The target, a cupin domain-containing protein from an unclassified Dysgonomonas (possibly one domain of it): MFYKSTDNVTPHKHLNEQSGYVISGKYKLISGEKEYFLSEGDTYSIPANTEHSLQIIKAGEVVDVLSPIRQDYL

The starting binder, a nanobody of 121 residues: QVQLQESGGGLVQAGGSLRLSCTYSGQISKTAAFGWFRQAPGKERETVATIITKPDLPQYADAVKGRFTISRDNAKDTVYLEMNSLKPEDTAVYYCASITASPILNSKYNWGQGTQVTVSS

The site lies mainly on the target's strands, including Tyr21, Tyr44, Leu54 and the stretch from Glu61 to Ser67, and continues to Ile69, Tyr73 and Leu74. The nanobody's CDR3 runs along that stretch, its CDR2 meets target Tyr21, and its framework covers target Ile69 and Leu74.

All structures and outcomes here are computed, not measured. Numbering is sequential along each chain and follows no antibody scheme. Every mutation is in the binder, and each mutant is compared with the parent, the best design up to that point.

Does S107I in CDR3 favour binding or disfavour it?

Result: It strongly disfavours predicted binding. The binder's Ser107 rests against target Asp64 and hydrogen-bonds to its backbone. Isoleucine is bulkier and has no hydroxyl, so it probably suits this close polar contact poorly. The mutant cannot be placed reliably on the target, which leaves the cause uncertain.

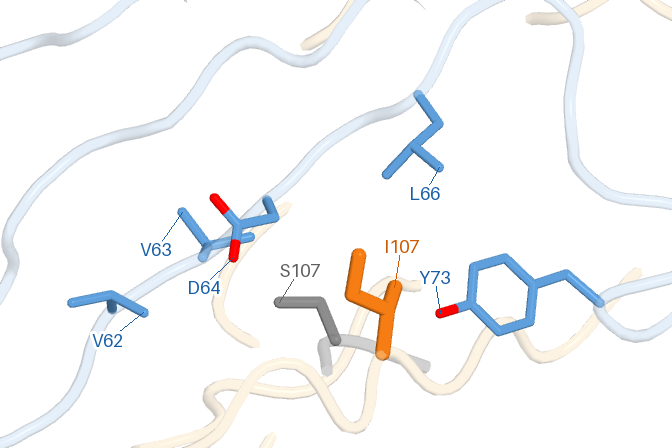
S107I near target Val62, Asp64 and Tyr73, with the old side chain gray, the new one orange and target residues blue. In every panel, a dashed line is a polar contact in that particular model; a bond that most other predictions lack is treated as absent in the text.

Is there any binding benefit from K54R in CDR2?

Result: No benefit and no harm are predicted. The binder's Lys54 only grazes target Tyr21, and arginine makes no lasting contact. Exchanging positive side chains at the edge of the interface seems to matter little, and the parent stays.

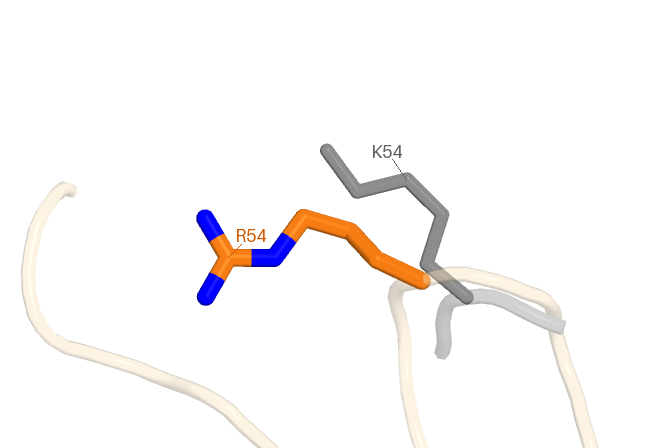
K54R, with no target residue close enough to draw.

Would you expect L105F in CDR3 to help this binder engage the target?

Result: Yes, it is predicted to help, and this mutant becomes the parent. The binder's Leu105 lies against target Tyr44, Leu54 and Asp64. Phenylalanine keeps these neighbours and also reaches target Val9, Gln18, Ile46 and His52. The larger, flat ring probably fills this partly hydrophobic pocket more completely.

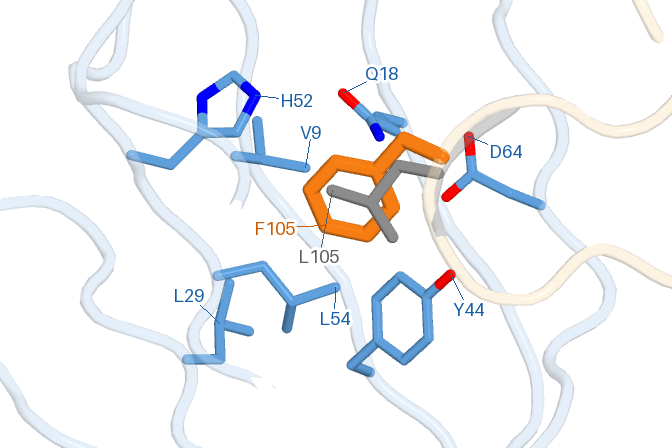
L105F among target Val9, Gln18, Tyr44, His52, Leu54 and Asp64.

Before I99L in CDR3 goes on an order sheet, does it hurt binding?

Result: No, it is essentially neutral in the prediction and is not kept. Leucine settles against target Val63 and Val65, which isoleucine only brushes. Nearby, binder Ala32 gains contact with target Val63 while binder Ile52 loses it, so the hydrophobic packing may simply be redistributed.

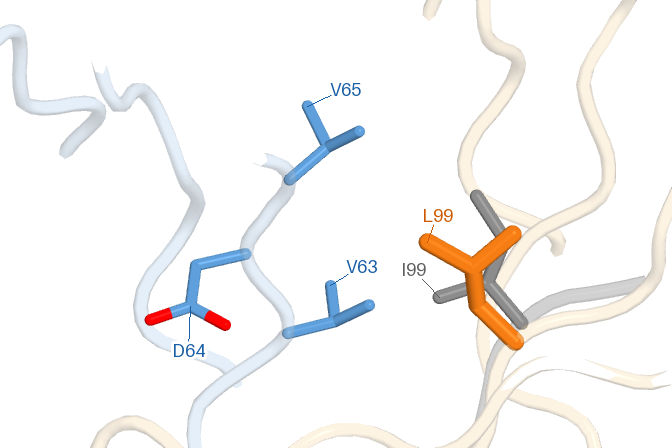
I99L beside target Val63, Asp64 and Val65.

Does L57F+Y109V bring about stronger binding than the parent's?

Result: No, predicted binding weakens. In CDR2, Phe57 keeps leucine's contact with target Tyr21 and adds target Thr43. In CDR3, Tyr109 lies against target Ile69 and Tyr73, whereas the shorter valine has no stable partner. Binder Thr47 also loses its hold on target Val65 and the Leu66 backbone. Losing the tyrosine ring is a plausible cause, but neither mutation is tested alone.

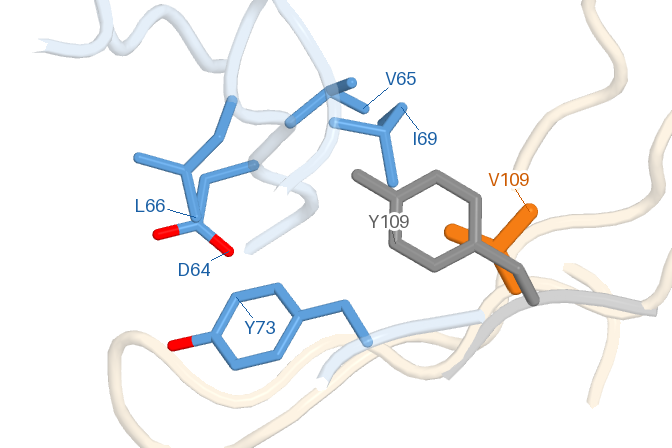
Y109V near target Val65, Ile69 and Tyr73.

Should we expect S102D in CDR3 to boost binding?

Result: Yes, a boost is predicted, and Asp102 joins the parent. Serine and aspartate make the same backbone-to-backbone hydrogen bond with target Val62. Binder Ile104 gains target Leu54, while binder Phe105 loses target Gln18, Ile46 and His52. These shifts do not clearly explain the gain.

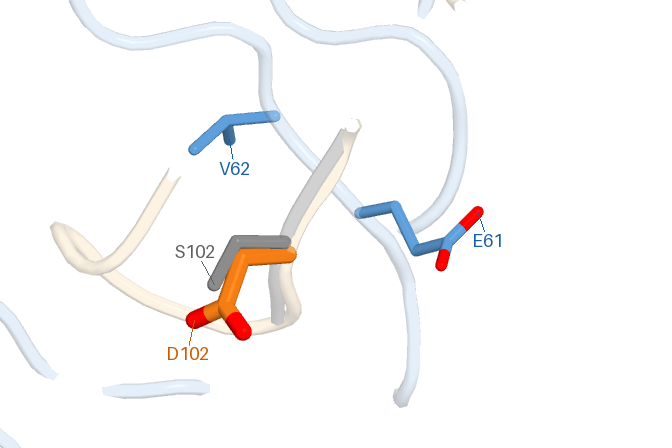
S102D beside target Glu61 and Val62.

Does L57T+F105Y favour binding or disfavour it?

Result: It heavily disfavours binding in the model. Binder Thr57 still touches target Tyr21, as leucine does. Binder Tyr105 keeps phenylalanine's neighbours and adds target His12, Gln18 and His52, so a wider reach is no guarantee of improvement. Burying a hydroxyl without a hydrogen-bond partner could be costly, but the smaller, more polar Thr57 may share the responsibility.

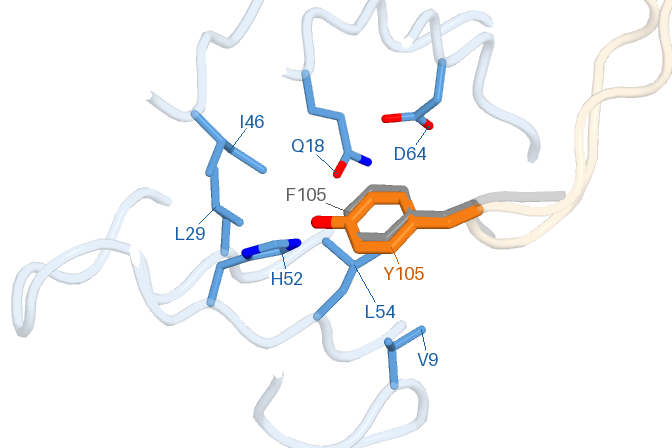
F105Y among target Val9, Gln18, His52, Leu54 and Asp64.

Is any binding benefit to be had from A101D in CDR3?

Result: None; it is predicted to be a severe liability. The binder's Ala101 sits against target Glu61. Aspartate would bring extra bulk and a negative charge next to that acidic residue. Crowding or repulsion is plausible, though the mutant has no dependable modelled position in which to check either.

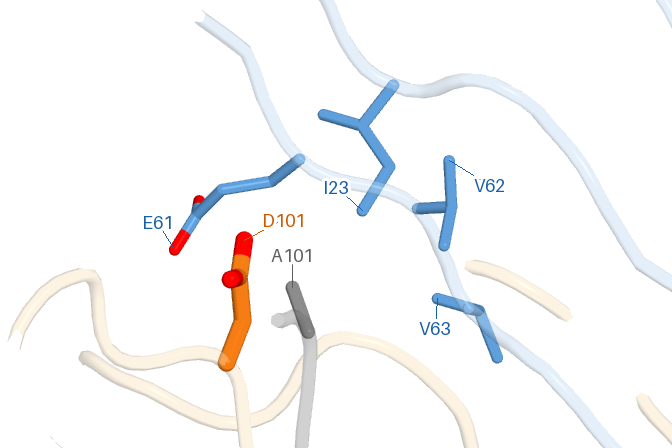
A101D laid onto the earlier design's pose, near target Ile23, Glu61, Val62 and Val63.

Would you expect D56G+L57P in CDR2 to help the binder engage the target?

Result: Yes, the model says it should help, and both mutations enter the parent. Binder position 56 has no lasting target contact as aspartate or glycine. At 57, leucine's packing against target Tyr21 gives way to a hydrogen bond from the proline backbone. Binder Thr50 now hydrogen-bonds to that tyrosine too, and binder Lys54 to the backbone of target Ile23, while binder Ile52 leaves target Val63. Flexible glycine beside rigid proline may reshape the loop, but the credit belongs to the pair.

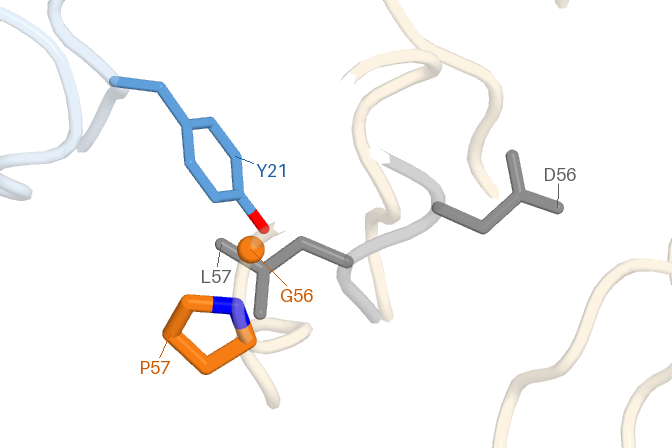
D56G+L57P with target Tyr21.

Before anyone orders A32P in CDR1, does it hurt binding?

Result: No, it is computed to be about neutral. Proline rests against target Val63, which alanine hardly reaches, and several CDR3 residues pick up contacts. The extra packing brings no evident advantage, so the parent keeps Ala32.

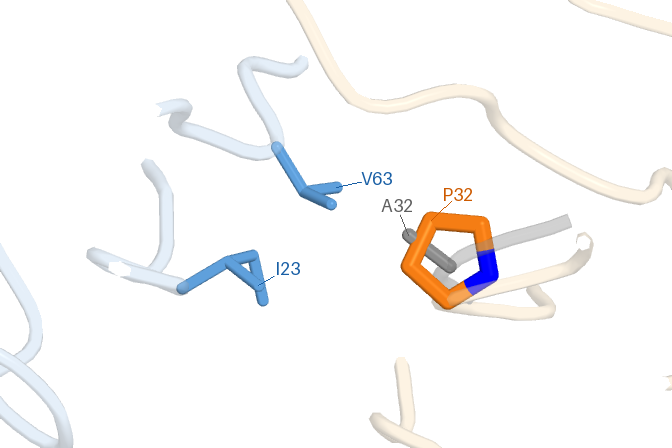
A32P near target Ile23 and Val63.

Does F105L bring about stronger binding than the parent's?

Result: No, modelled binding weakens. Back at binder position 105, leucine holds target Val9, Leu54 and Asp64 but loses target Tyr44. This agrees with the earlier swap in the opposite direction: the pocket seems to prefer the aromatic ring to a smaller aliphatic group.

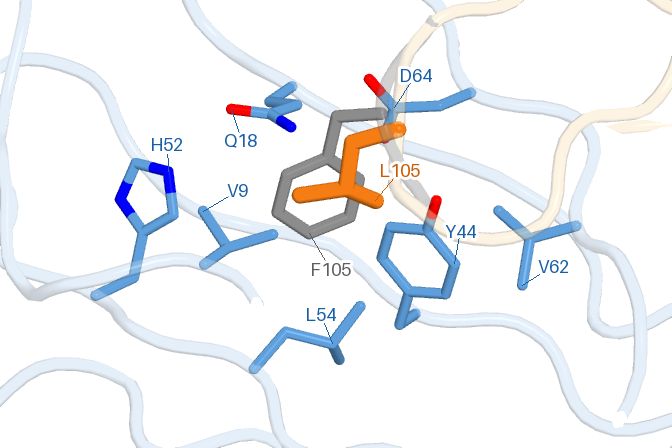
F105L among target Val9, Tyr44, Leu54 and Asp64.

Should we expect A32P+P57L to boost binding?

Result: No, expect little change from the predicted level, and the parent stays. Binder Pro32 again meets target Val63. Binder Leu57 packs against target Tyr21 in place of proline's backbone hydrogen bond, and binder Thr50 loses its bonds to that tyrosine, while binder Ile52 regains target Val63. Since A32P alone is neutral, Pro57 and those bonds appear dispensable, at least with Gly56 and Pro32 present.

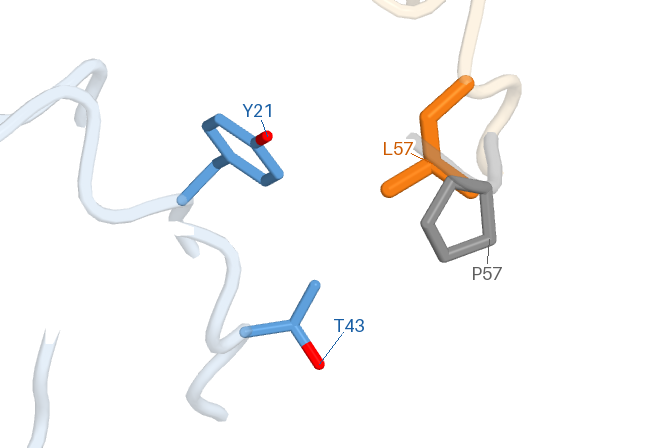
P57L beside target Tyr21 and Thr43.

Does P55V in CDR2 favour binding or disfavour it?

Result: Neither, the prediction suggests, and it is not adopted. Neither proline nor valine at binder position 55 makes lasting contact with the target, and the loop seems to tolerate losing the proline ring.

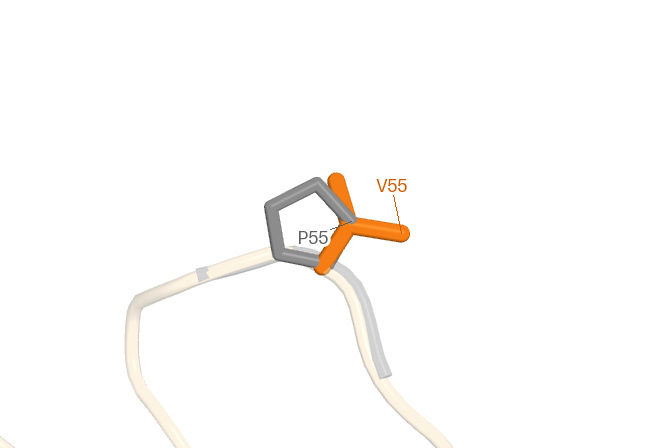
P55V, with no target residue near enough to be shown.

Is there any binding benefit from F105R?

Result: None; the model makes it a major liability. Arginine only skims target Val9 and gives up phenylalanine's packing with target Tyr44, Leu54 and Asp64. Binder Lys54 also loses its salt bridge with target Glu40 and its bond to the target Ile23 backbone. Even with an aspartate nearby, a positive charge seems a poor substitute for a nonpolar ring.

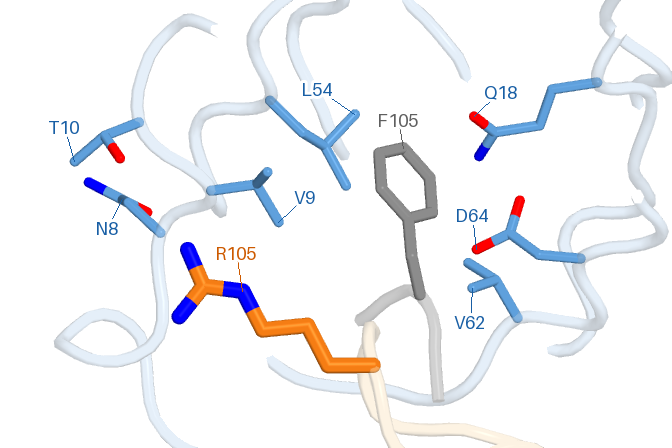
F105R near target Val9, Gln18, Leu54 and Asp64.

Would you expect A32Y+S107R to help the binder engage the target?

Result: No, it is predicted to hinder engagement greatly, and no trustworthy bound arrangement emerges. Both mutations replace small side chains with large ones: binder Ala32 is just within reach of target Val63, and binder Ser107 bonds to the target Asp64 backbone. Crowding at 107 would fit the S107I outcome, but Tyr32 could also be responsible.

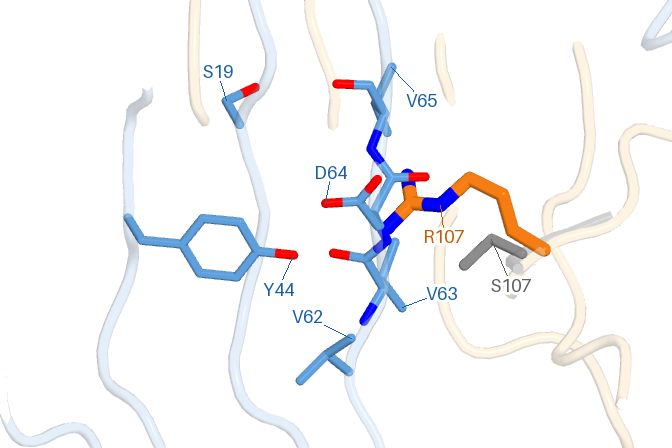
S107R laid onto the earlier design's pose, near target Ser19, Tyr44 and Asp64.

Before K30R+A32P in CDR1 is ordered, does it hurt binding?

Result: No, the pair is essentially neutral as modelled, and neither mutation is kept. Binder position 30 stays clear of the target as lysine or arginine. Binder Pro32 once more adds packing against target Val63 without a gain.

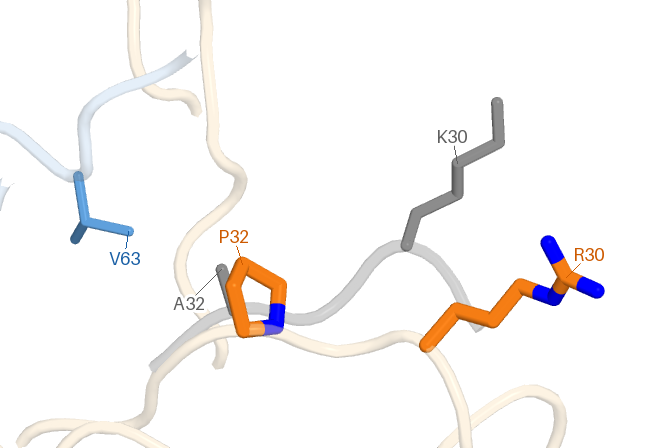
K30R+A32P with target Val63.

Does F105N bring about stronger binding than the parent's?

Result: No, predicted binding weakens sharply. Small, polar asparagine keeps none of phenylalanine's pocket contacts. Its neighbours loosen too: binder Pro103 loses a backbone hydrogen bond to target Tyr27, and binder Ile104 leaves target Val9. The ring probably anchors this whole part of CDR3.

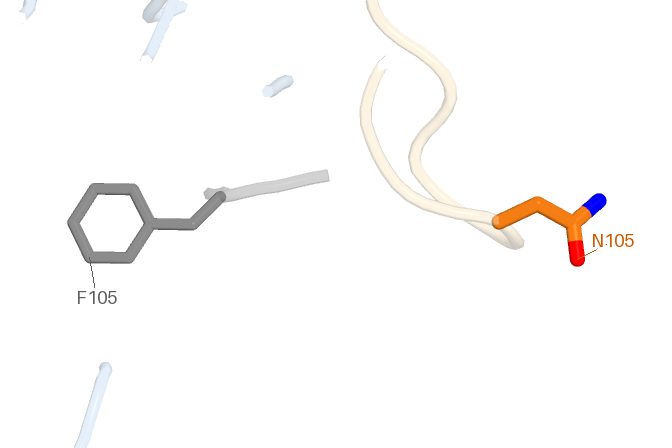
F105N, with the old binder laid onto the new pose and no target residue close enough to draw.

Should we expect T100R in CDR3 to boost binding?

Result: No, the model expects no real change, and the parent stands. Binder Thr100 only brushes target Val62 and Val63, and arginine finds no stable partner. The long side chain can probably point into solvent.

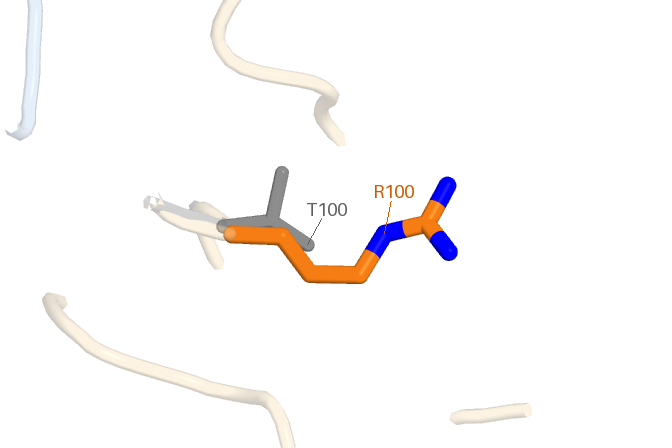
T100R, with no target residue within drawing range.

Does A101G favour binding or disfavour it?

Result: It strongly disfavours predicted binding. Binder Ala101 packs against target Glu61, whereas glycine makes only glancing contact with target Glu61, Val62 and Val63. Removing the methyl group may both leave a gap and loosen the loop. Together with A101D, this suggests a position that needs a small side chain, with little tolerance either way.

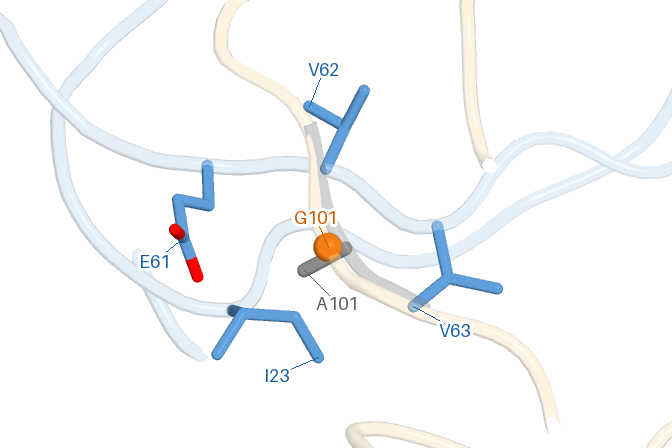
A101G near target Ile23, Glu61, Val62 and Val63.

The best design overall carries D56G+L57P+S102D+L105F. It is predicted to bind far better than the starting nanobody, and its interface is modelled with confidence.

Its sequence: QVQLQESGGGLVQAGGSLRLSCTYSGQISKTAAFGWFRQAPGKERETVATIITKPGPPQYADAVKGRFTISRDNAKDTVYLEMNSLKPEDTAVYYCASITADPIFNSKYNWGQGTQVTVSS

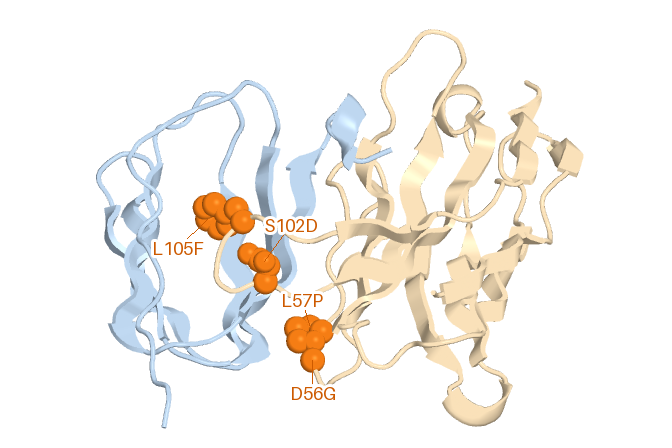
The final complex, with the target pale blue, the binder pale orange and the side chains that differ from the start as orange spheres.

The predictions favour a binder whose CDR3 follows the target strand from Glu61 to Asp64 and sets a nonpolar ring into the pocket lined by target Val9, Tyr44, Leu54 and Asp64. Phenylalanine does this best at binder position 105. Leucine is second, arginine and asparagine are to be avoided, and tyrosine is suspect, though tested only in a pair. Along the strand, the models favour alanine at binder position 101, aspartate over serine at 102, and a small hydrogen-bonding serine at 107. Avoid glycine or aspartate at 101 and bulk at 107.

Binder Tyr109 is probably worth keeping against target Ile69 and Tyr73, beside the untested framework contacts of binder Phe37, Arg45, Thr47 and Trp111. In CDR2, the predictions favour Gly56 with Pro57 near target Tyr21, although leucine at 57 appears acceptable alongside Gly56 and Pro32. The swaps tried at binder positions 30, 54, 55 and 100, and extra packing on target Val63 from Pro32 or Leu99, offer no predicted gain.